# Designing a Helical Minibinder Against a DUF3277 Family Protein

The target is a DUF3277 family protein.

Target sequence: MTARPSFATYDPAEVYITFGGQPITGYADGTFVEIEFDEQQWNKVTGADGHTSRAKTNNYAGTITITLLATSAGNDILNSFWQADRRNNAGVVPISVLDKLGNTKWAAAYAWIRQMPTQGYSKETETREWVIDCAELLGSAGGNQIAS

Starting binder, 80 residues: SAAEMEREIALFYKTVLQDYEKFLEKRKNSSKEVRKVAVQSAQNEIKVVQKEIAEMKQAEDRELLRAEIAKLEAKIKEVQ

Structure prediction before any mutation:
Amino acid sequence: MTARPSFATYDPAEVYITFGGQPITGYADGTFVEIEFDEQQWNKVTGADGHTSRAKTNNYAGTITITLLATSAGNDILNSFWQADRRNNAGVVPISVLDKLGNTKWAAAYAWIRQMPTQGYSKETETREWVIDCAELLGSAGGNQIAS
Amino acid sequence: SAAEMEREIALFYKTVLQDYEKFLEKRKNSSKEVRKVAVQSAQNEIKVVQKEIAEMKQAEDRELLRAEIAKLEAKIKEVQ
């Protein structure tokens, strides 16, 4: 008997990030996007008599961290929102992350740049790590398996 | 299936466009500069979604997104 092989495709060029309706490109070659919730979703409690319960935190605030090559035009886009925020409190916009070849989809209606990344310069092309705070992250995690 | 993946992408963008409608509603009484950035962001997202529509094979998926774009365009006019 032969096992049926499974098959999945991942392509970083098919991971689409938009910030304020502007596509962000020019990803670093390591980890270029990270999505993280601020807290765990459940707190487990075991009482003195050994009964266990859980309490929902209901906190879906989190961060999306985008790491770009220092030469990327994405830095200009993110800088423009940072400047609008600094000057006019105008840098709160939606963000989305979509893996078009997979099931992972994340979005936040209210996102803003936490801080200007460190501006390092060296002989080699450096990276810029943009930390985006999100008031409420909604979406799903998933794989890249082809559905049968 | 390819059709199921396309439908999931369409539903995701529907949610994103609805988020822009809410985002604009909260900005309608904001300063001129805040409204300007909000409107430009929404207009740019419409362009992103219109590009995605051009690649969709199912008429139902395209019409779903076109309807949401029309709602967002109306909200943009209201906030401008």

Everything here is computed rather than measured: the structures are models, and each verdict on binding comes from a predicted score for the interface.

1. The first mutant carries V16A. V16 sits on the binder's first helix, where its side chain only just reaches S96, on a strand of the target. The substitution keeps the position nonpolar but trims it to a single methyl group. The mutant is predicted to bind more weakly, so the parent sequence stays as it was. A16 has no lasting contact with the target, and nearby binder residues lose some of theirs: F12 with W106, F23 with Y110 and E45 with G21. The smaller side chain probably fills less of the space between the two proteins.

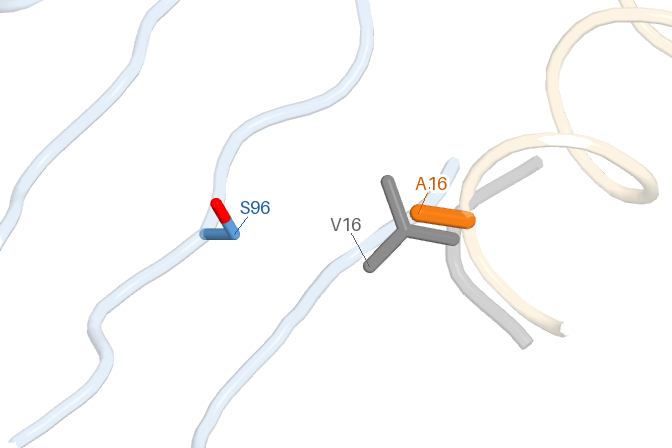
V16A in close-up, with the old side chain in gray, the new one in orange and the target's S96 in blue. Dashes in these pictures mark polar contacts in a single prediction; the discussion ignores those that don't recur across predictions.

2. Next comes V48N, on the second helix. In the parent sequence, V48 rests against P23 in a target loop, a contact between two nonpolar side chains. Asparagine is of similar size but polar. The mutant ranks about level with the parent sequence, which is kept. N48 gives up P23 and hydrogen-bonds to the backbone of the target's G21 instead. Elsewhere, the binder's K22 gains a backbone hydrogen bond to Y110 and R27 now touches V92, while E45 loses G21. One kind of contact seems to make up for the other.

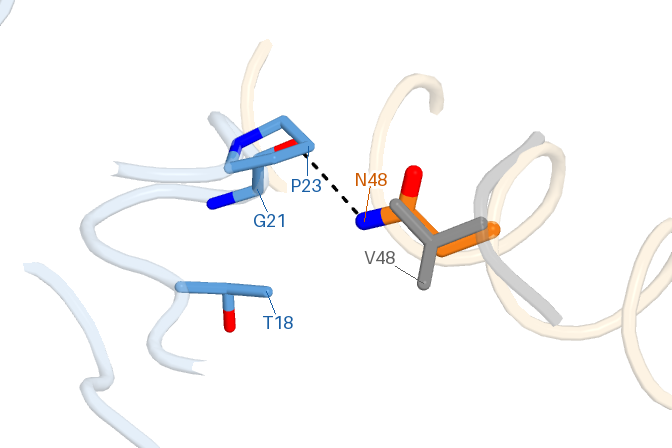
V48N in close-up, with the target's T18, G21 and P23.

3. This mutant combines F12R, K26L and N44D. F12, on helix 1, has the broadest contact in the binder, lying against S96, L98, K105, W106 and A107 of the target. K26, near the end of the same helix, only grazes Y110, and N44, on helix 2, sits against G21. Together, the three substitutions are predicted to diminish binding severely, and the parent sequence stands. The model no longer settles on a reliable placement for the binder, so there are no new contacts to read. A likely contributor is the charged arginine replacing an aromatic ring in a largely nonpolar site, but the trial can't separate the three.

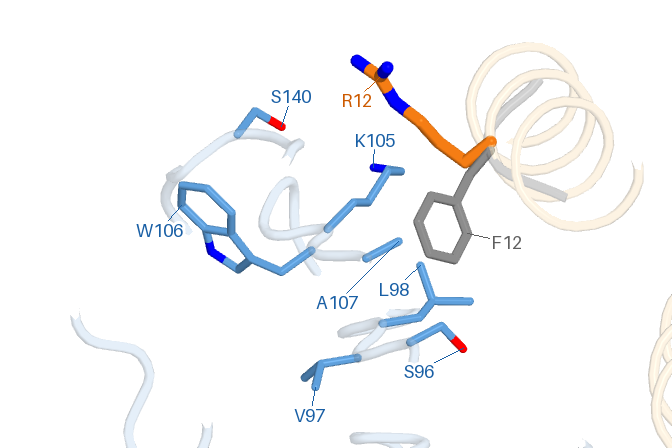
F12R laid onto the earlier design's pose, with the target's S96, V97, L98, K105, W106, A107 and S140.

4. Three more substitutions arrive together, all on helix 1: E8L, Y13F and K26R. E8 lies at the edge of K105, Y13 packs against L98, and K26 skims Y110. The mutant ranks worse than the parent sequence, which is retained. Yet R26 looks busy, touching V92 and Y110 and hydrogen-bonding to the backbone of V92 and A109. F13 keeps L98, and L8 still only brushes K105. Against that, M5 loses L101, F23 loses Y110 and E33 loses N88. Swapping E8 for leucine also removes a negative charge near a lysine, which may hurt, but the blame can't be assigned.

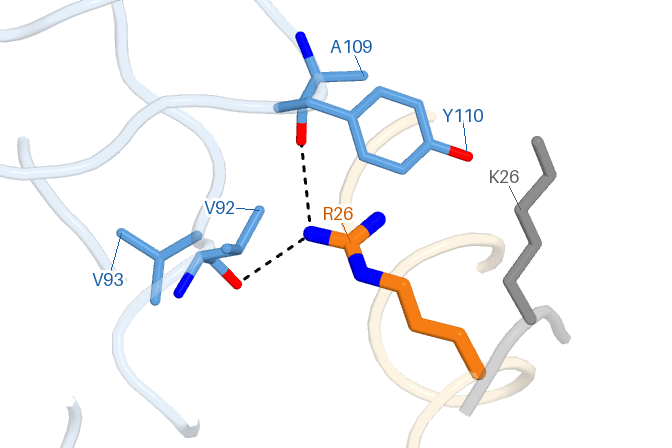
K26R in close-up, with the target's V92, V93, A109 and Y110.

5. S41F tests a small polar position on helix 2. S41 packs against G20 in a target loop and hydrogen-bonds to that residue's backbone. Phenylalanine is far larger and can't make such a bond through its side chain. Predicted binding falls steeply, and the parent sequence is kept. No trustworthy arrangement of the two proteins emerges, so the new contacts are unknown. The likeliest reason is that the ring is too bulky for a spot where serine sits close to the target.

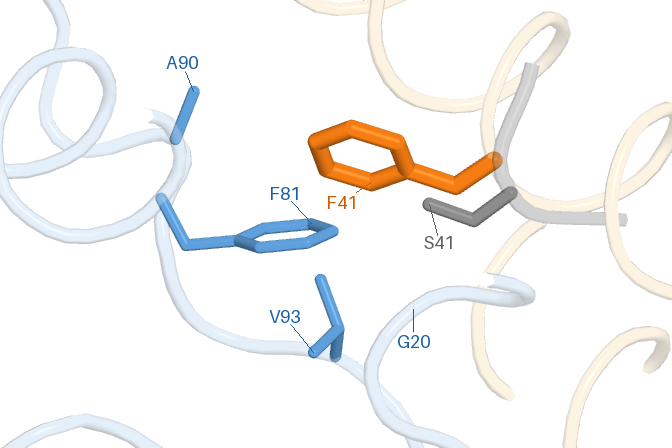
S41F in close-up, with the target's G20, F81, A90 and V93.

6. The next mutant joins S1G, A2P and D19N. S1, at the binder's start, scarcely meets A147, and A2 has no steady contact at all. D19, on helix 1, lies against A109. This combination is predicted to boost binding, and it becomes the new parent sequence. N19 still packs on A109, now without a negative charge, while G1 and P2 have no lasting contact. The one gain is K22 against Y110. These contacts don't show which substitution helps, or why.

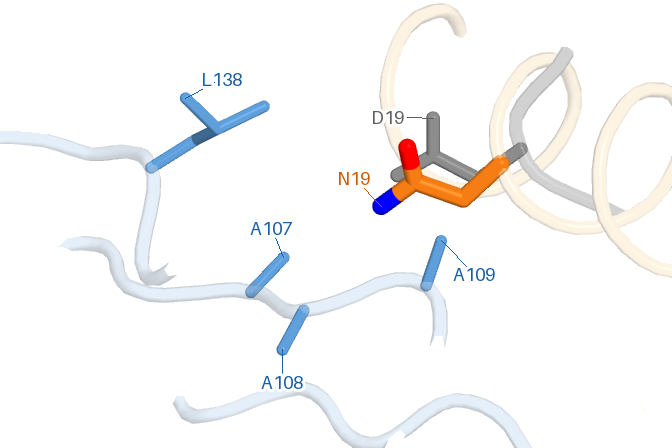
D19N in close-up, with the target's A107, A108, A109 and L138.

7. Position 41 returns with S41L. The serine still pairs its hydrogen bond to the backbone of G20 with close packing on that residue. Leucine is nonpolar and smaller than phenylalanine, though still much bigger than serine. The mutant ranks far worse, and the parent sequence holds. This time there is a pose to inspect: L41 touches G20 and F81, but the hydrogen bond is gone. V16, N19 and Y20 gain contacts with S96, P94 and G20, while K22 and F23 both lose Y110 and E33 loses N88. The added bulk and the missing hydrogen bond are both plausible causes.

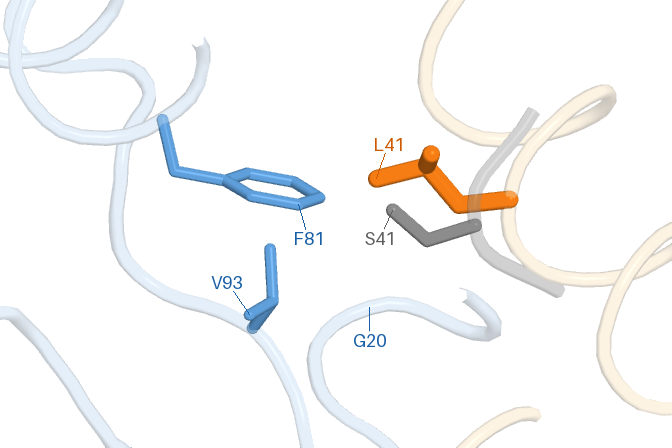
S41L in close-up, with the target's G20, F81 and V93.

8. E55D shortens an acidic side chain on helix 2 without changing its charge. E55 forms a salt bridge with the target's K100, as does its neighbor E52. The mutant is predicted to bind about as tightly as before, and the parent sequence is not replaced. D55 has no steady contact with the target, perhaps because it is one carbon shorter. E52 still holds K100, which may be why the loss costs so little.

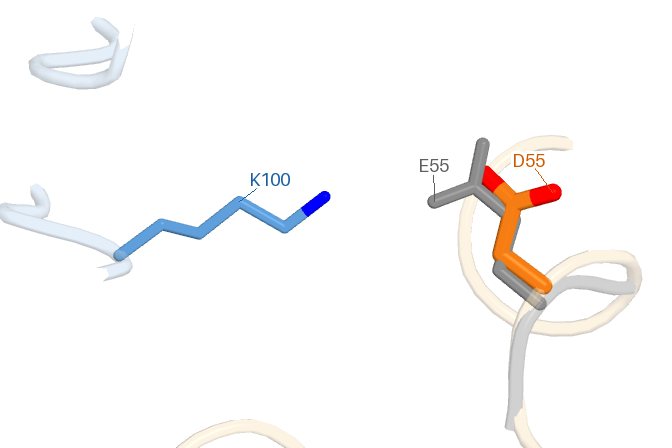
E55D in close-up, with the target's K100.

9. F12I revisits the broad contact on helix 1, where F12 meets S96, L98, K105, W106 and A107. Isoleucine remains nonpolar but is smaller and has no aromatic ring. Predicted binding drops sharply, and the parent sequence carries on. The model offers no dependable pose, so it can't be said what I12 would touch. Being nonpolar evidently isn't enough here; the size and flat ring of phenylalanine probably matter too.

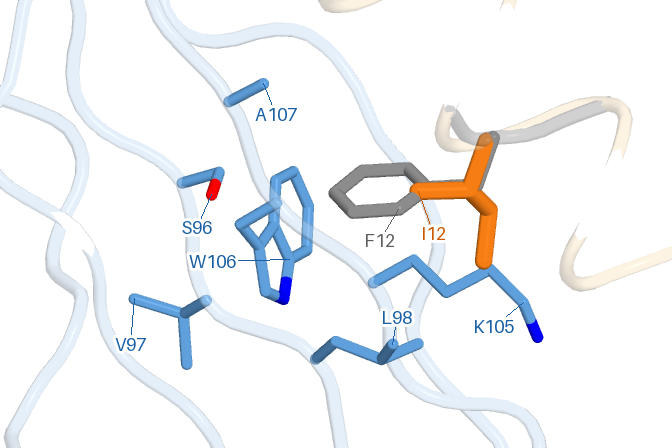
F12I laid onto the earlier design's pose, with the target's S96, V97, L98, K105, W106 and A107.

10. A gentler change at the same position, F12Y, comes with K26M and R27L. Tyrosine keeps the ring and adds a hydroxyl group. K26 packs on Y110, and R27 just reaches V92. The trio is predicted to bind more weakly, and the parent sequence remains. Y12 hydrogen-bonds to the backbone of V97 and W106 but packs only on L98 and K105. M26 keeps Y110, while L27 has no steady contact. The narrower packing at position 12 may explain the drop, though the other two substitutions can't be ruled out.

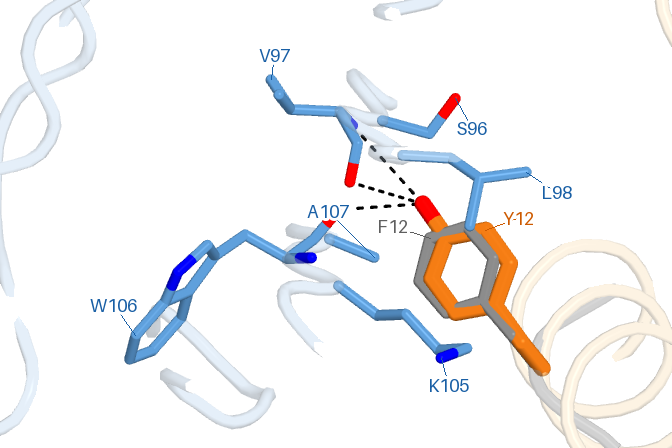
F12Y in close-up, with the target's S96, V97, L98, K105, W106 and A107.

11. F23V shrinks another aromatic residue on helix 1. F23 packs on V92, V93, P94 and Y110, a nonpolar stretch of the target. Valine stays nonpolar but reaches less far. The mutant ranks better, and V23 enters the parent sequence. It keeps P94 and Y110 but gives up V92 and V93. Around it, V16 gains S96, N19 gains P94 and Y20 gains G20, while K22 loses Y110 and E55 loses its salt bridge with K100. The smaller side chain may let its neighbors sit closer to the target.

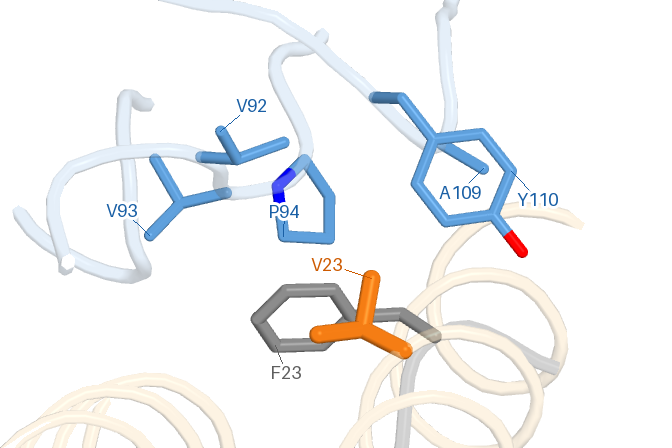
F23V in close-up, with the target's V92, V93, P94, A109 and Y110.

12. E45I, on helix 2, trades an acidic side chain for a nonpolar one. E45 hydrogen-bonds to T18, on a target strand, and packs on G21. Predicted binding barely moves, and the parent sequence is left alone. I45 packs on both T18 and G21, Y20 gains G21, and E55 regains its salt bridge with K100. Nonpolar packing appears to stand in for the lost hydrogen bond.

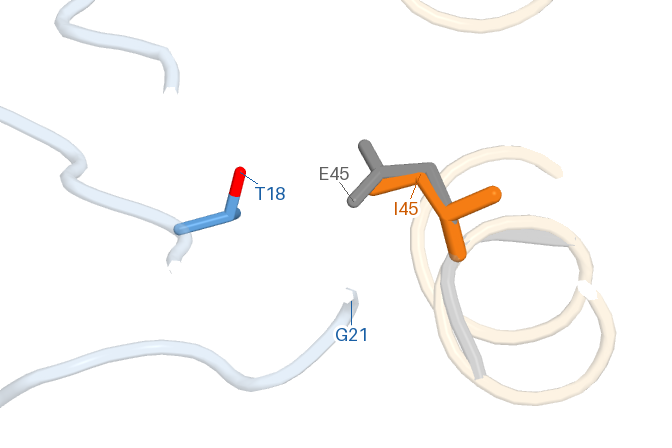
E45I in close-up, with the target's T18 and G21.

13. E8R reverses a charge on helix 1. E8 lies at the fringe of K105, where its negative charge should be mildly welcome. The mutant and the parent sequence rank about equally, so the parent sequence persists. R8 forms a hydrogen bond with the target's N103. That new bond may offset placing a positive charge in the neighborhood of a lysine.

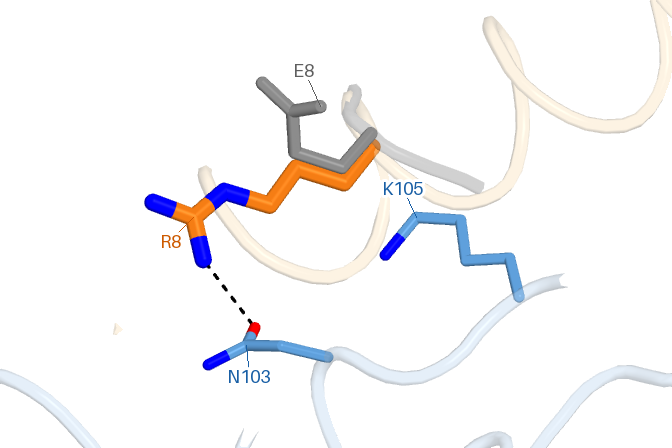
E8R in close-up, with the target's N103 and K105.

14. Three arginines go in at once: V16R, E33R and E52R. V16 packs on S96, E33 on N88, and E52 forms a salt bridge with K100. The mutant is predicted to bind more weakly, and the parent sequence survives. R16 packs on S96 and hydrogen-bonds to it, and R33 keeps N88, but R52 leaves two positive charges close together at K100. E55 picks up a salt bridge there, while E45 loses both T18 and G21. Repulsion at K100 is a reasonable suspect, though the trial doesn't isolate it.

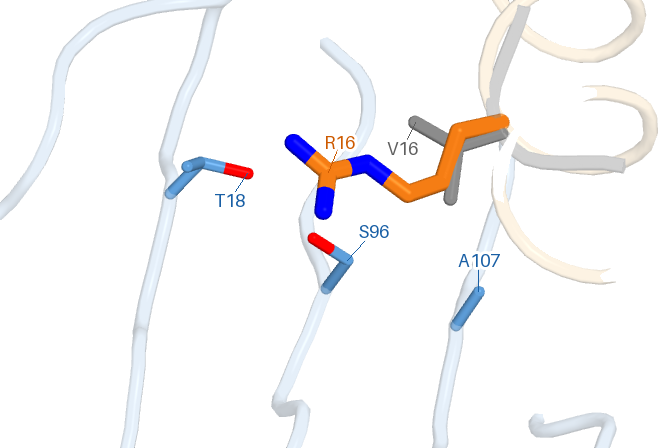
V16R in close-up, with the target's T18, S96 and A107.

15. K26R now appears alone. K26 packs on Y110 near the end of helix 1, and arginine keeps the positive charge. The outcome is essentially unchanged, and so is the parent sequence. R26 packs on Y110 just as lysine does, and E55 regains its salt bridge with K100. With charge and contact both preserved, a neutral result makes sense. It also hints that K26R was not the main problem in its earlier combination, although the background has since changed.

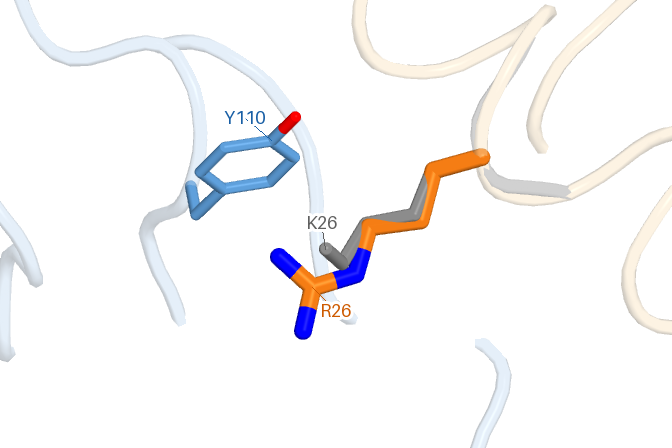
K26R in close-up, with the target's Y110.

16. E33Y puts a large aromatic residue at the start of helix 2, where E33 packs on N88, in a target helix. The mutant ranks on a par with the parent sequence, which is kept. Y33 spreads over A84, N88 and A90, and E55 again reaches K100, but V37 loses F81. The wider contact may be balanced by that loss.

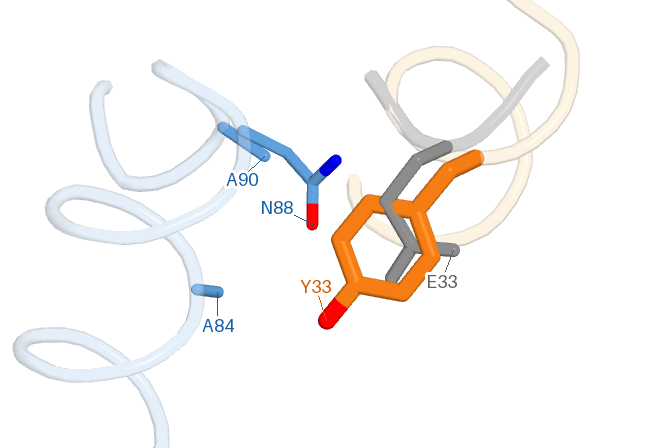
E33Y in close-up, with the target's A84, N88 and A90.

17. F12T places a small side chain with a hydroxyl group where F12 covers S96, L98, K105, W106 and A107. The mutant is predicted to bind far more weakly, and the parent sequence stays. Again the model finds no convincing pose. Threonine is probably too small and too polar to replace the ring.

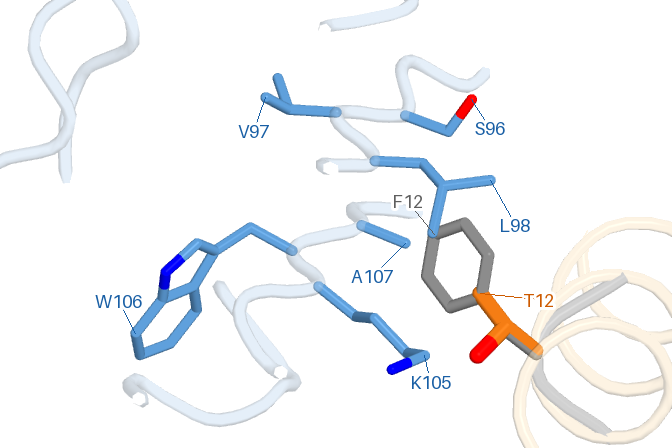
F12T laid onto the earlier design's pose, with the target's S96, V97, L98, K105, W106 and A107.

18. E52D shortens the other acidic residue facing K100. E52 forms a salt bridge with that lysine, and aspartate keeps the charge. Predicted binding is much the same, and the parent sequence is unchanged. D52 still makes the salt bridge, which fits the flat result.

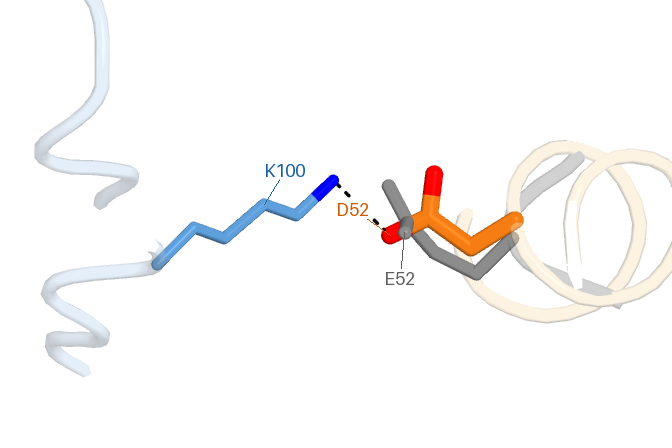
E52D in close-up, with the target's K100.

The overall best is therefore the parent sequence set by F23V, which also carries S1G, A2P and D19N. It ranks far better than the starting binder, and its interface is modelled with confidence.

Final binder: GPAEMEREIALFYKTVLQNYEKVLEKRKNSSKEVRKVAVQSAQNEIKVVQKEIAEMKQAEDRELLRAEIAKLEAKIKEVQ

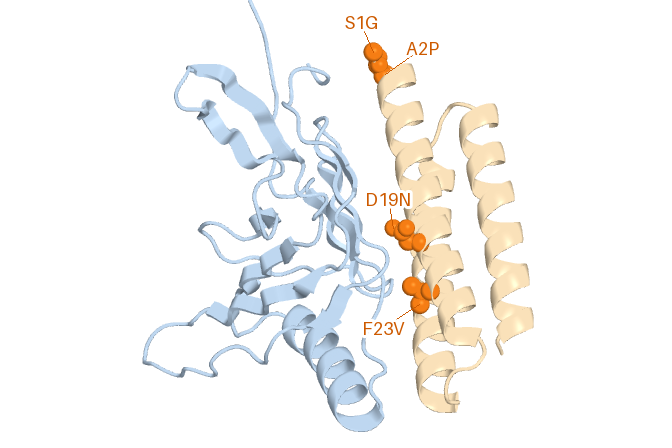
The whole final complex, with the target in pale blue, the binder in pale orange and the side chains that differ from the start as orange spheres.

What does this target want from a binder? Above all, the predictions favor phenylalanine at position 12, set against S96, L98, K105, W106 and A107. Isoleucine and threonine each fare far worse there. Arginine and tyrosine also lose ground, but only in combinations. Position 41 calls for something small that can hydrogen-bond to the backbone of G20; serine does this, and both leucine and phenylalanine are costly.

Bulk is not always the answer on helix 1. Position 23 prefers valine to phenylalanine beside P94 and Y110, while position 16 does better with valine than with alanine near S96. Facing K100, the predictions favor acidic side chains. Aspartate serves as well as glutamate at 52 or 55, and arginine at 52 is best avoided, with the caution that it was only tried alongside other changes.

Other positions are forgiving. Position 48 accepts valine or asparagine, 45 glutamate or isoleucine, 33 glutamate or tyrosine, 26 lysine or arginine, and 8 glutamate or arginine. The gain from S1G, A2P and D19N belongs to the group, since none was tested alone.